# Designing a minibinder for a SpoIIAA-like protein

A proline at the start of a short helix marks the binding site on the target, a SpoIIAA-like protein from Marinifilum flexuosum. Beside it lie a loop, a run of nonpolar helical side chains and a strand. The binder has 89 residues and is mostly helical. All structures and binding outcomes here come from computation, not measurement.

Target sequence: MADVVYDKVEVKNSCVIIRSFYGFVEIHEVLDSFLHMRDSLICKNVIGIVTDFESANLNFKLSDLEIVVKHINNEGIYKNIKLAIVVDTPKKTVFPIIAQAKLKEAKLKPFASLKAAMNWVCN

Starting binder sequence: SRLMRKYEELVKEGGELTILGAVEYIVAWLEEDEEIELEPEEALEIIDELEKLVDEFGDDDSPRTKKLKKELKKLRKKFKKLAKEKAAQ

Co-folded model of the target and the binder:
């Protein structure tokens, strides 16, 4: 069971959503977080979403990524939003690089720090 | 390992983590014998996906890509052997 904390950060005339996961994260919790952001947090000026997994234990299989990849690919809202994934171990890095390769229009990249992720989404 | 530290530093300093760079990072991790908490079957699944990434994003003519393909072959043999040993227990 995971806890998710959302922060909106203003950057000039734009906005970045930072979502931080804590605890044991299952893939349906990642999907539910995307749905929540789509329905409640994403607006016209959101240019980036930073997902911070540094305090998370990822409890999902490689095959589970398909559900999230399909969501991102099917929703036009994400094509102009940079998706940065902060991961602190090589094992956690596996998931975002595989997702990155399967995305059609959306931009997704892994980073080892929040600072690096913010730099990329804002520039 | 030196390679893992290099990639962590690059990413933390605002450097871009390329797909091949991430593959190298993960390969260095899988090559470490004594600190992997990973079932052999899980490692084999990861290796399958890394090979696809190298095939799709690698430059077949580059020494970097050729080295990665060789390392992934060695890792596959390692984890197939470990999976066999586990099944025999």
């Amino acid at each position: 069971m995971a806890d998710v904390v959302y922060d909106k950060v203003e950057v000039k005339n734009s906005c970045v959503i930072i979502r931080s996961f804590y605890g044991f994260v299952e893939i349906h919790e990642v999907l539910d977080s995307f749905l929540h952001m789509r329905d409640s947090l994403i607006c016209k000026n959101v240019i980036g979403i930073v997902t911070d997994f540094e305090s998370a234990n990822l409890n999902f299989k490689l095959s589970d990524l398909e559900i999230v990849v399909k969501h991102i690919n099917n929703e036009g809202i994400y094509k102009n939003i940079k998706l940065a994934i902060v991961v602190d171990t090589p094992k956690k890095t596996v998931f975002p690089i595989i997702a990155q390769a399967k995305l059609k229009e959306a931009k997704l990249k892994p980073f080892a720090s929040l600072k690096a992720a913010m730099n990329w989404v804002c520039n | 390992s030196r390679l893992m530290r290099k990639y962590e530093e690059l990413v933390k300093e605002g450097g871009e983590l390329t797909i091949l760079g991430a593959v190298e990072y993960i390969v260095a991790w899988l090559e470490e014998d004594e600190e992997i908490e990973l079932e052999p079957e899980e490692a084999l699944e990861i290796i399958d996906e890394l090979e696809k990434l190298v095939d799709e994003f690698g430059d077949d003519d580059s020494p970097r890509t050729k080295k990665l393909k060789k390392e992934l072959k060695k890792l596959r043999k390692k984890f197939k052997k470990l999976a066999k040993e586990k099944a025999a227990q």

The proline is the target's P90. At the outset, the binder's second helix lies against the target from T89 to Q100, its third helix meets V94, I97, I98 and A101, and its first loop runs past K109 and P110. Each design makes one substitution in the working design, the best one so far, and is compared with it.

## Design 1: Y25S

Is Y25S a substitution I'd regret ordering?

Prediction: Not really; binding is about the same.

In the binder's second helix, Y25 rests against the target's T89, P90 and T93. The much smaller serine reaches only P90, and two other contacts disappear: binder W29 with target P90, and binder L53 with target I97. However, the binder's Y7 now settles against D88, T89 and P90, which may compensate. The working design keeps Y25.

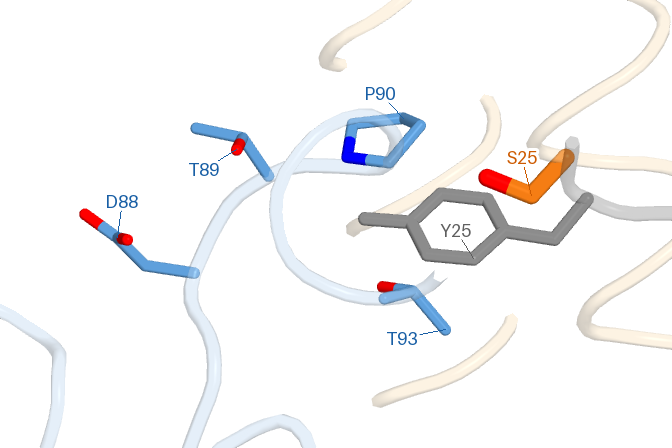
Y25S is shown near target D88, T89, P90 and T93, with the old side chain gray, the new one orange and target residues blue. Throughout, dashed lines are the polar contacts of just the one model drawn; a bond that most other predictions lack is treated as absent in the text.

## Design 2: Y25I

Does Y25I hurt or help binding to the target?

Prediction: It hurts.

Isoleucine is nonpolar but short and branched, and it holds P90 while losing the target's T89 and T93. The binder's L3 and Y7 both gain contact with P90, apparently without replacing what the ring covers. Size alone cannot be the reason, since the smaller serine is tolerated. Y25 stays.

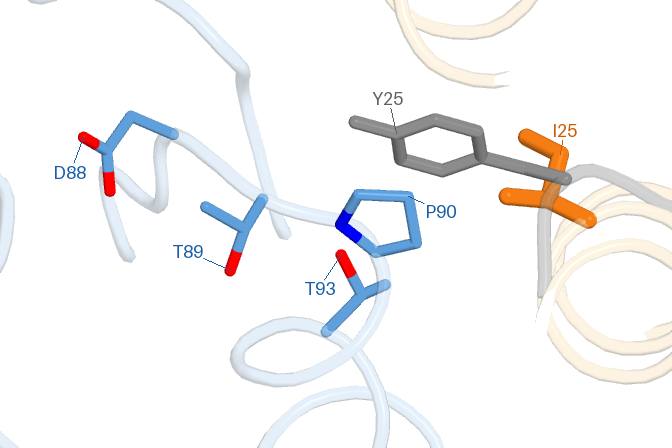
Y25I is shown with target D88, T89, P90 and T93.

## Design 3: W29S

Would you expect W29S to help the binder engage the target?

Prediction: No, it should greatly hinder engagement.

One helical turn beyond position 25, the binder's W29 lies against target P90 and K91. Serine retains only P90, although binder L38 picks up K91. A broad indole ring suits both a proline ring and the hydrocarbon stem of a lysine, so losing that surface probably explains the cost. W29 is kept.

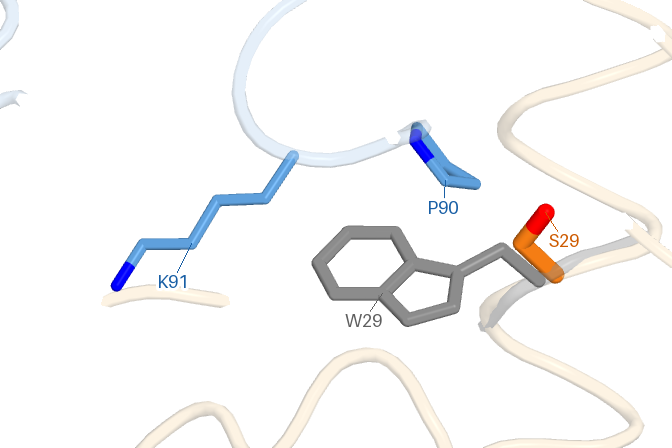
W29S is shown with target P90 and K91.

## Design 4: E37N

Would I regret ordering E37N?

Prediction: Not especially; binding hardly changes.

E37 sits in a binder loop and only grazes the target's K91, as does the asparagine that replaces it. Opposite charges can attract, but this glutamate seems too peripheral for its charge to matter. The substitution is not carried forward.

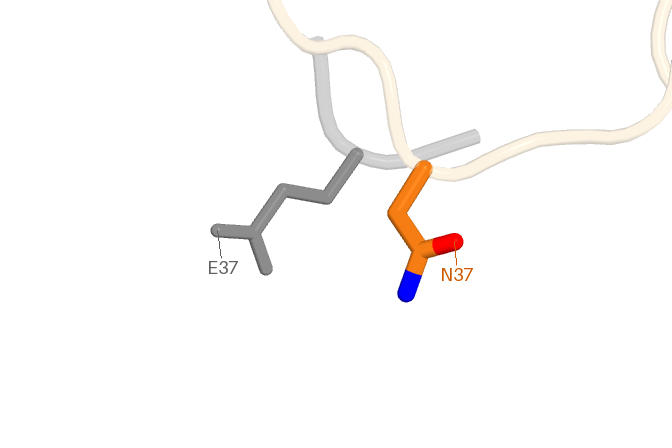
E37N is shown with no target residue near enough to be drawn.

## Design 5: Y25L

Is Y25L a help or a hindrance to binding?

Prediction: A hindrance.

Like isoleucine, leucine meets the target's P90 but gives up T89 and T93. Binder L3 again gains contact with P90. Moving the branch farther from the backbone does not restore the tyrosine's reach, which suggests that being hydrophobic is not enough here. Y25 remains.

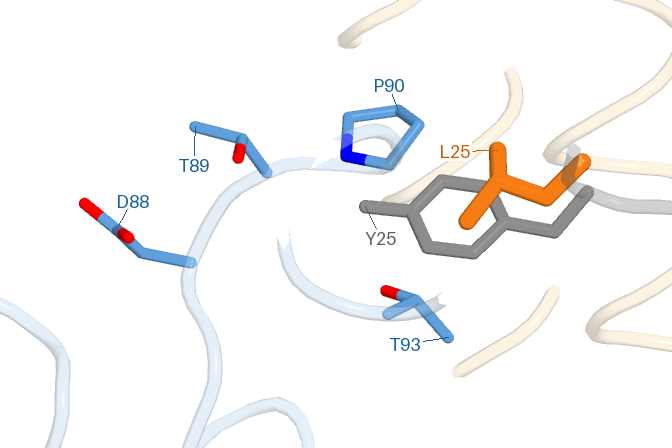
Y25L is shown with target D88, T89, P90 and T93.

## Design 6: E45F

Should E45F help the binder engage its target?

Prediction: No, it should weaken engagement.

E45, in the binder's third helix, just brushes the target's L62, whereas phenylalanine sits firmly against it. That looks like a good nonpolar pairing, so the contacts do not explain the decline. One possibility is that this edge position leaves too much of the ring exposed to water. E45 is retained.

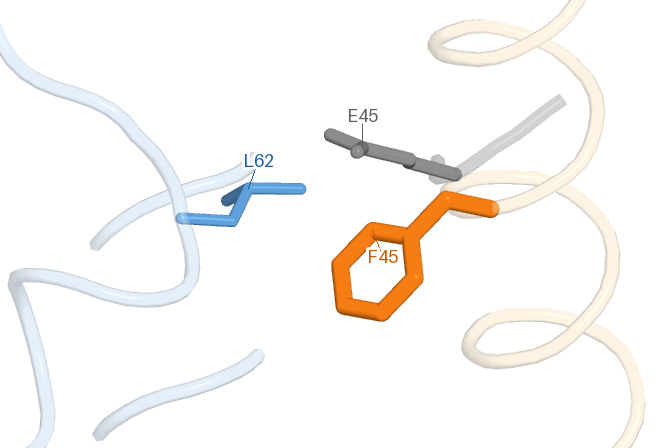
E45F is shown with target L62.

## Design 7: Y25R

For binding, is Y25R an order I'd regret?

Prediction: Probably; binding gets worse.

Arginine loses the target's T89 and T93 and only skims P90. Although the acidic D88 is nearby on the target, no salt bridge forms. A flexible, charged chain seems a poor replacement for a flat ring on this patch, and the working design keeps its tyrosine.

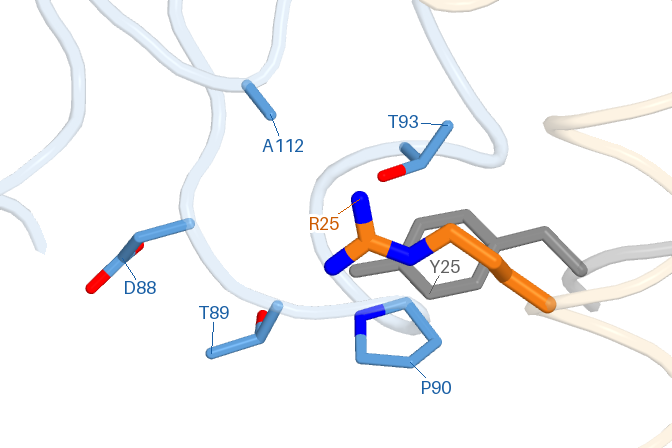
Y25R is shown with target D88, T89, P90, T93 and A112.

## Design 8: E16M

Does E16M weaken or strengthen binding?

Prediction: Neither.

In the binder's first loop, E16 lies along the target's K109 and forms a salt bridge with it. Methionine cannot make that bridge, but its long, flexible chain stays against K109 and also reaches F111. The added nonpolar contact may offset the lost charge pair. E16 stays.

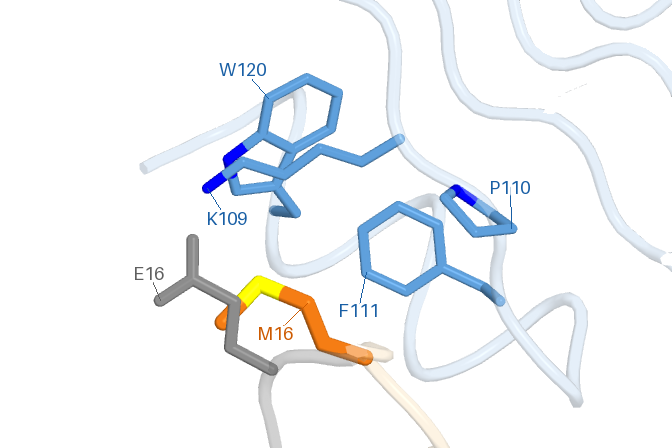
E16M is shown with target K109, P110, F111 and W120.

## Design 9: Y25W

Would you expect Y25W to improve engagement with the target?

Prediction: Yes, it should help.

Tryptophan keeps the tyrosine's contacts with target T89, P90 and T93 and extends to D88. Elsewhere, binder L17 gains F111 and binder I26 gains P90, while E16 no longer lies against K109 but keeps its salt bridge. The larger flat ring probably covers more of the corner where the target's loop enters its helix. Y25W becomes part of the working design.

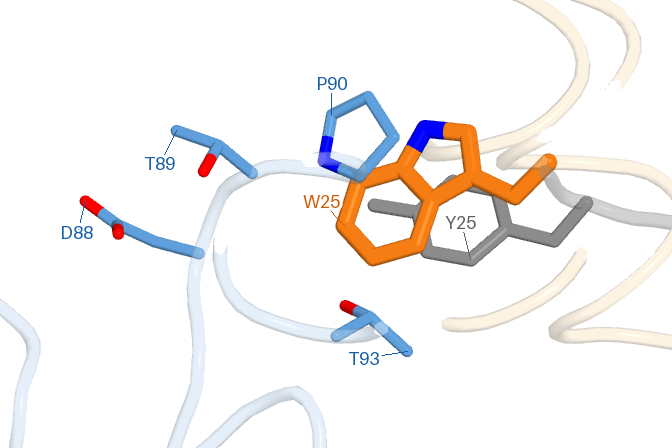
Y25W is shown with target D88, T89, P90 and T93.

## Design 10: W25F

Might I regret ordering W25F?

Prediction: Probably; binding is weaker than with tryptophan.

Phenylalanine holds the target's T89 and P90 but loses D88 and T93. Binder Y7 gains A112, and I19 takes over from I26 in contacting target I97. The result suggests that tryptophan's breadth matters beyond its being aromatic. W25 stays.

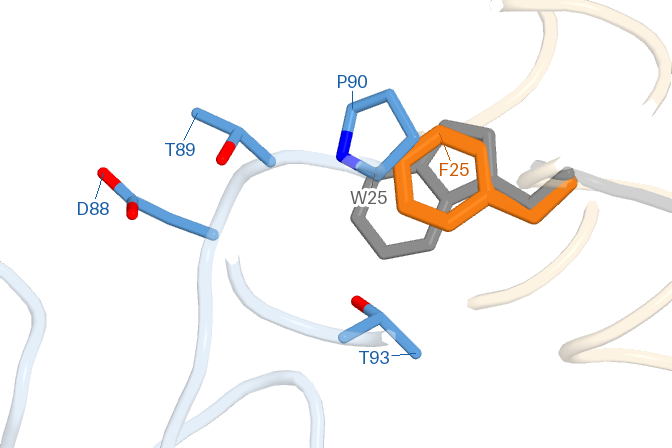
W25F is shown with target D88, T89, P90 and T93.

## Design 11: E37Y

Does E37Y help or hurt the binder's hold on the target?

Prediction: Neither.

Despite its size, tyrosine makes only the same glancing contact with target K91 as glutamate. Acid, amide and aromatic side chains all fare alike in this loop position, presumably because it lies too far out to contribute. The working design keeps E37.

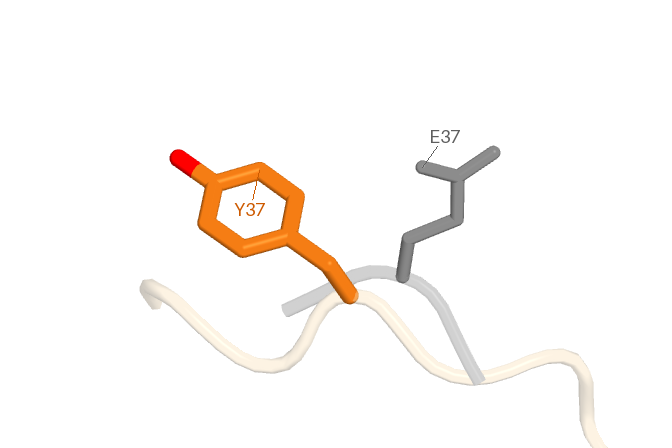
E37Y is shown with no target residue within drawing range.

## Design 12: Y7Q

Would you expect better engagement from Y7Q?

Prediction: No, engagement seems unaffected.

In the working design, Y7 of the binder's first helix rests on the target's D88. Glutamine hardly reaches it. That contact appears dispensable, perhaps because binder W25 also covers D88. Y7 is left in place.

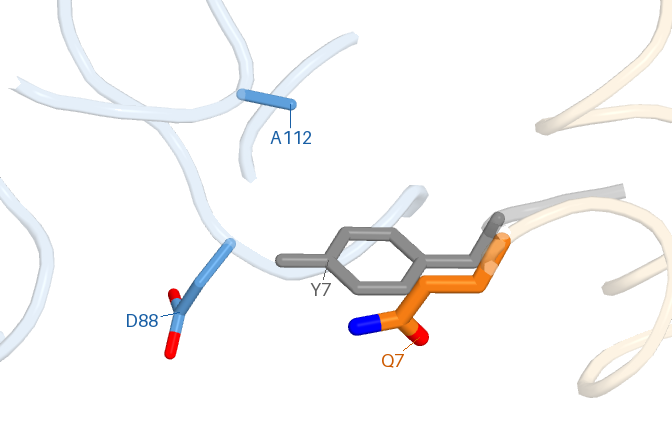
Y7Q is shown with target D88 and A112.

## Design 13: E16L

Is E16L something I'd be sorry to have ordered?

Prediction: Probably; binding declines.

Binder E16 now touches the target's F111 as well as bridging to K109. Leucine keeps only F111, and the backbone hydrogen bond between binder L17 and target P110 is also lost. Methionine, tried before W25 was adopted, gives up the salt bridge without a predicted penalty, so charge is unlikely to be the whole explanation. Leucine may suffer because it leaves K109 altogether and unsettles the loop. E16 is kept.

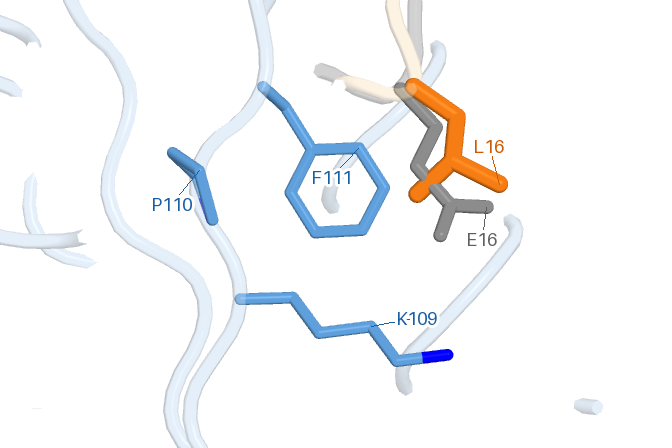
E16L is shown with target K109, P110 and F111.

## Design 14: A22P

Does A22P hurt or help binding?

Prediction: It hurts badly.

A22, in the binder's second helix, touches the target's I97, and proline does too. Yet two backbone hydrogen bonds vanish: binder G15 with target A112, and binder L17 with target P110. Proline lacks the amide hydrogen that a helix normally needs, so it probably distorts this one and pulls the preceding loop out of position. A22 stays.

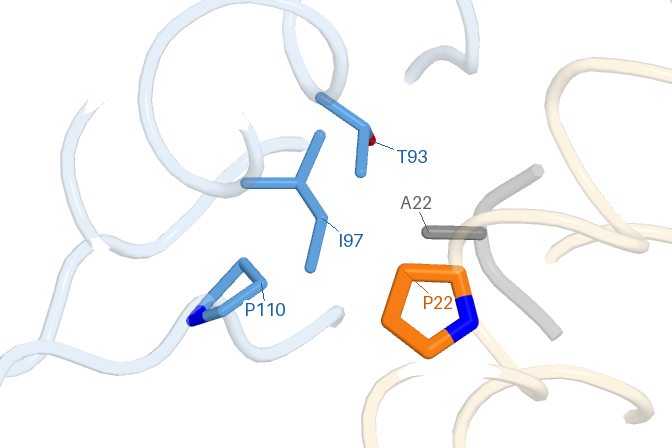
A22P is shown with target T93, I97 and P110.

## Design 15: L17I

Should L17I help the binder engage the target?

Prediction: Yes, it should help.

L17, in the binder's first loop, contacts target P110 and F111 and makes the backbone hydrogen bond to P110. Isoleucine preserves all of this and adds T93 and A112. Contact with target I97 also passes from binder I26 to I19. Branching next to the backbone probably fits the space between the target's helix and strand better, and it favors an extended chain. L17I joins Y25W in the working design.

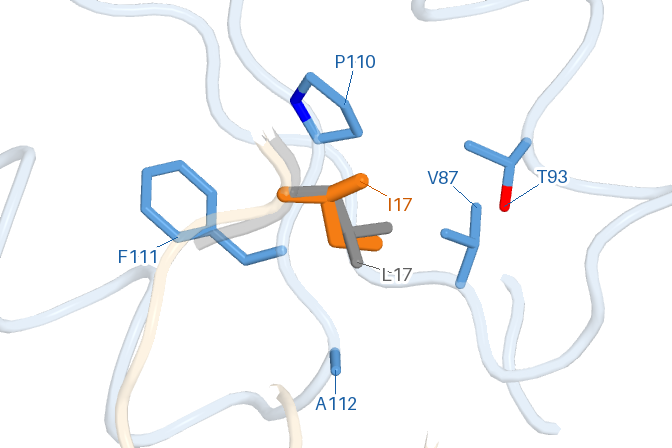
L17I is shown with target V87, T93, P110, F111 and A112.

## Design 16: R76K

Would I regret an order for R76K?

Prediction: Not really; binding is essentially unchanged.

Position 76 is in the binder's fourth helix, where neither arginine nor lysine makes lasting contact with the target. Exchanging one positive side chain for another away from the interface would be expected to do little. R76 remains.

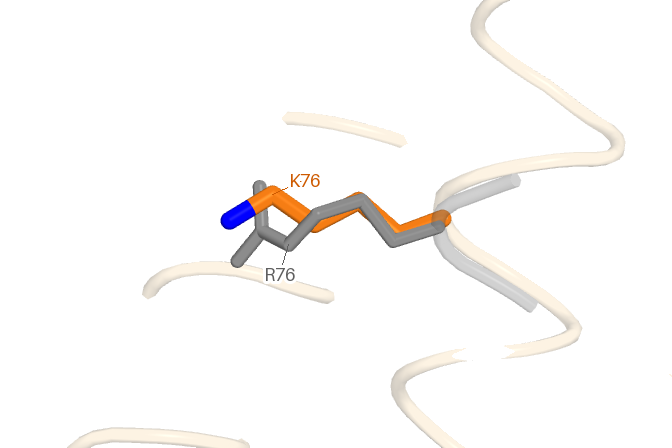
R76K is shown with no target residue close enough to appear.

## The best design

The best design is L17I/Y25W. It is predicted to bind far better than the starting binder, and its interface is modelled with confidence.

Final binder sequence: SRLMRKYEELVKEGGEITILGAVEWIVAWLEEDEEIELEPEEALEIIDELEKLVDEFGDDDSPRTKKLKKELKKLRKKFKKLAKEKAAQ

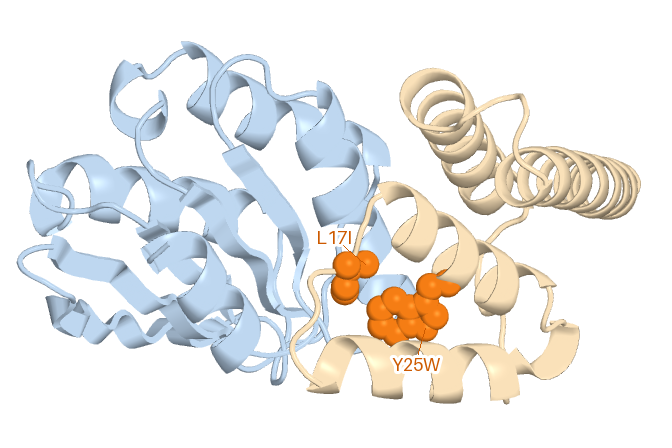
The whole final complex is shown with the target pale blue, the binder pale orange and the side chains changed from the start as orange spheres.

## What this target wants from a binder

The predictions favor broad aromatic rings around the target's P90: tryptophan at binder position 25 to span D88, T89, P90 and T93, and another at 29 for P90 and K91. Isoleucine, leucine, arginine and phenylalanine are poorer choices at 25. Serine is tolerated there in place of tyrosine, but is very costly at 29.

Along the target's strand, they favor isoleucine at binder position 17, with its backbone hydrogen bond to P110 intact. Position 16 suits a side chain that reaches K109, such as glutamate or methionine, rather than leucine.

The binder's I19, A22, I26, I46 and L53 supply nonpolar contact with the target's V94 and I97, while E49 meets I98. Of these, only A22 is varied, and the predictions argue strongly against proline there. They also disfavor phenylalanine at 45, and show little to gain from the substitutions tried at 7, 37 and 76.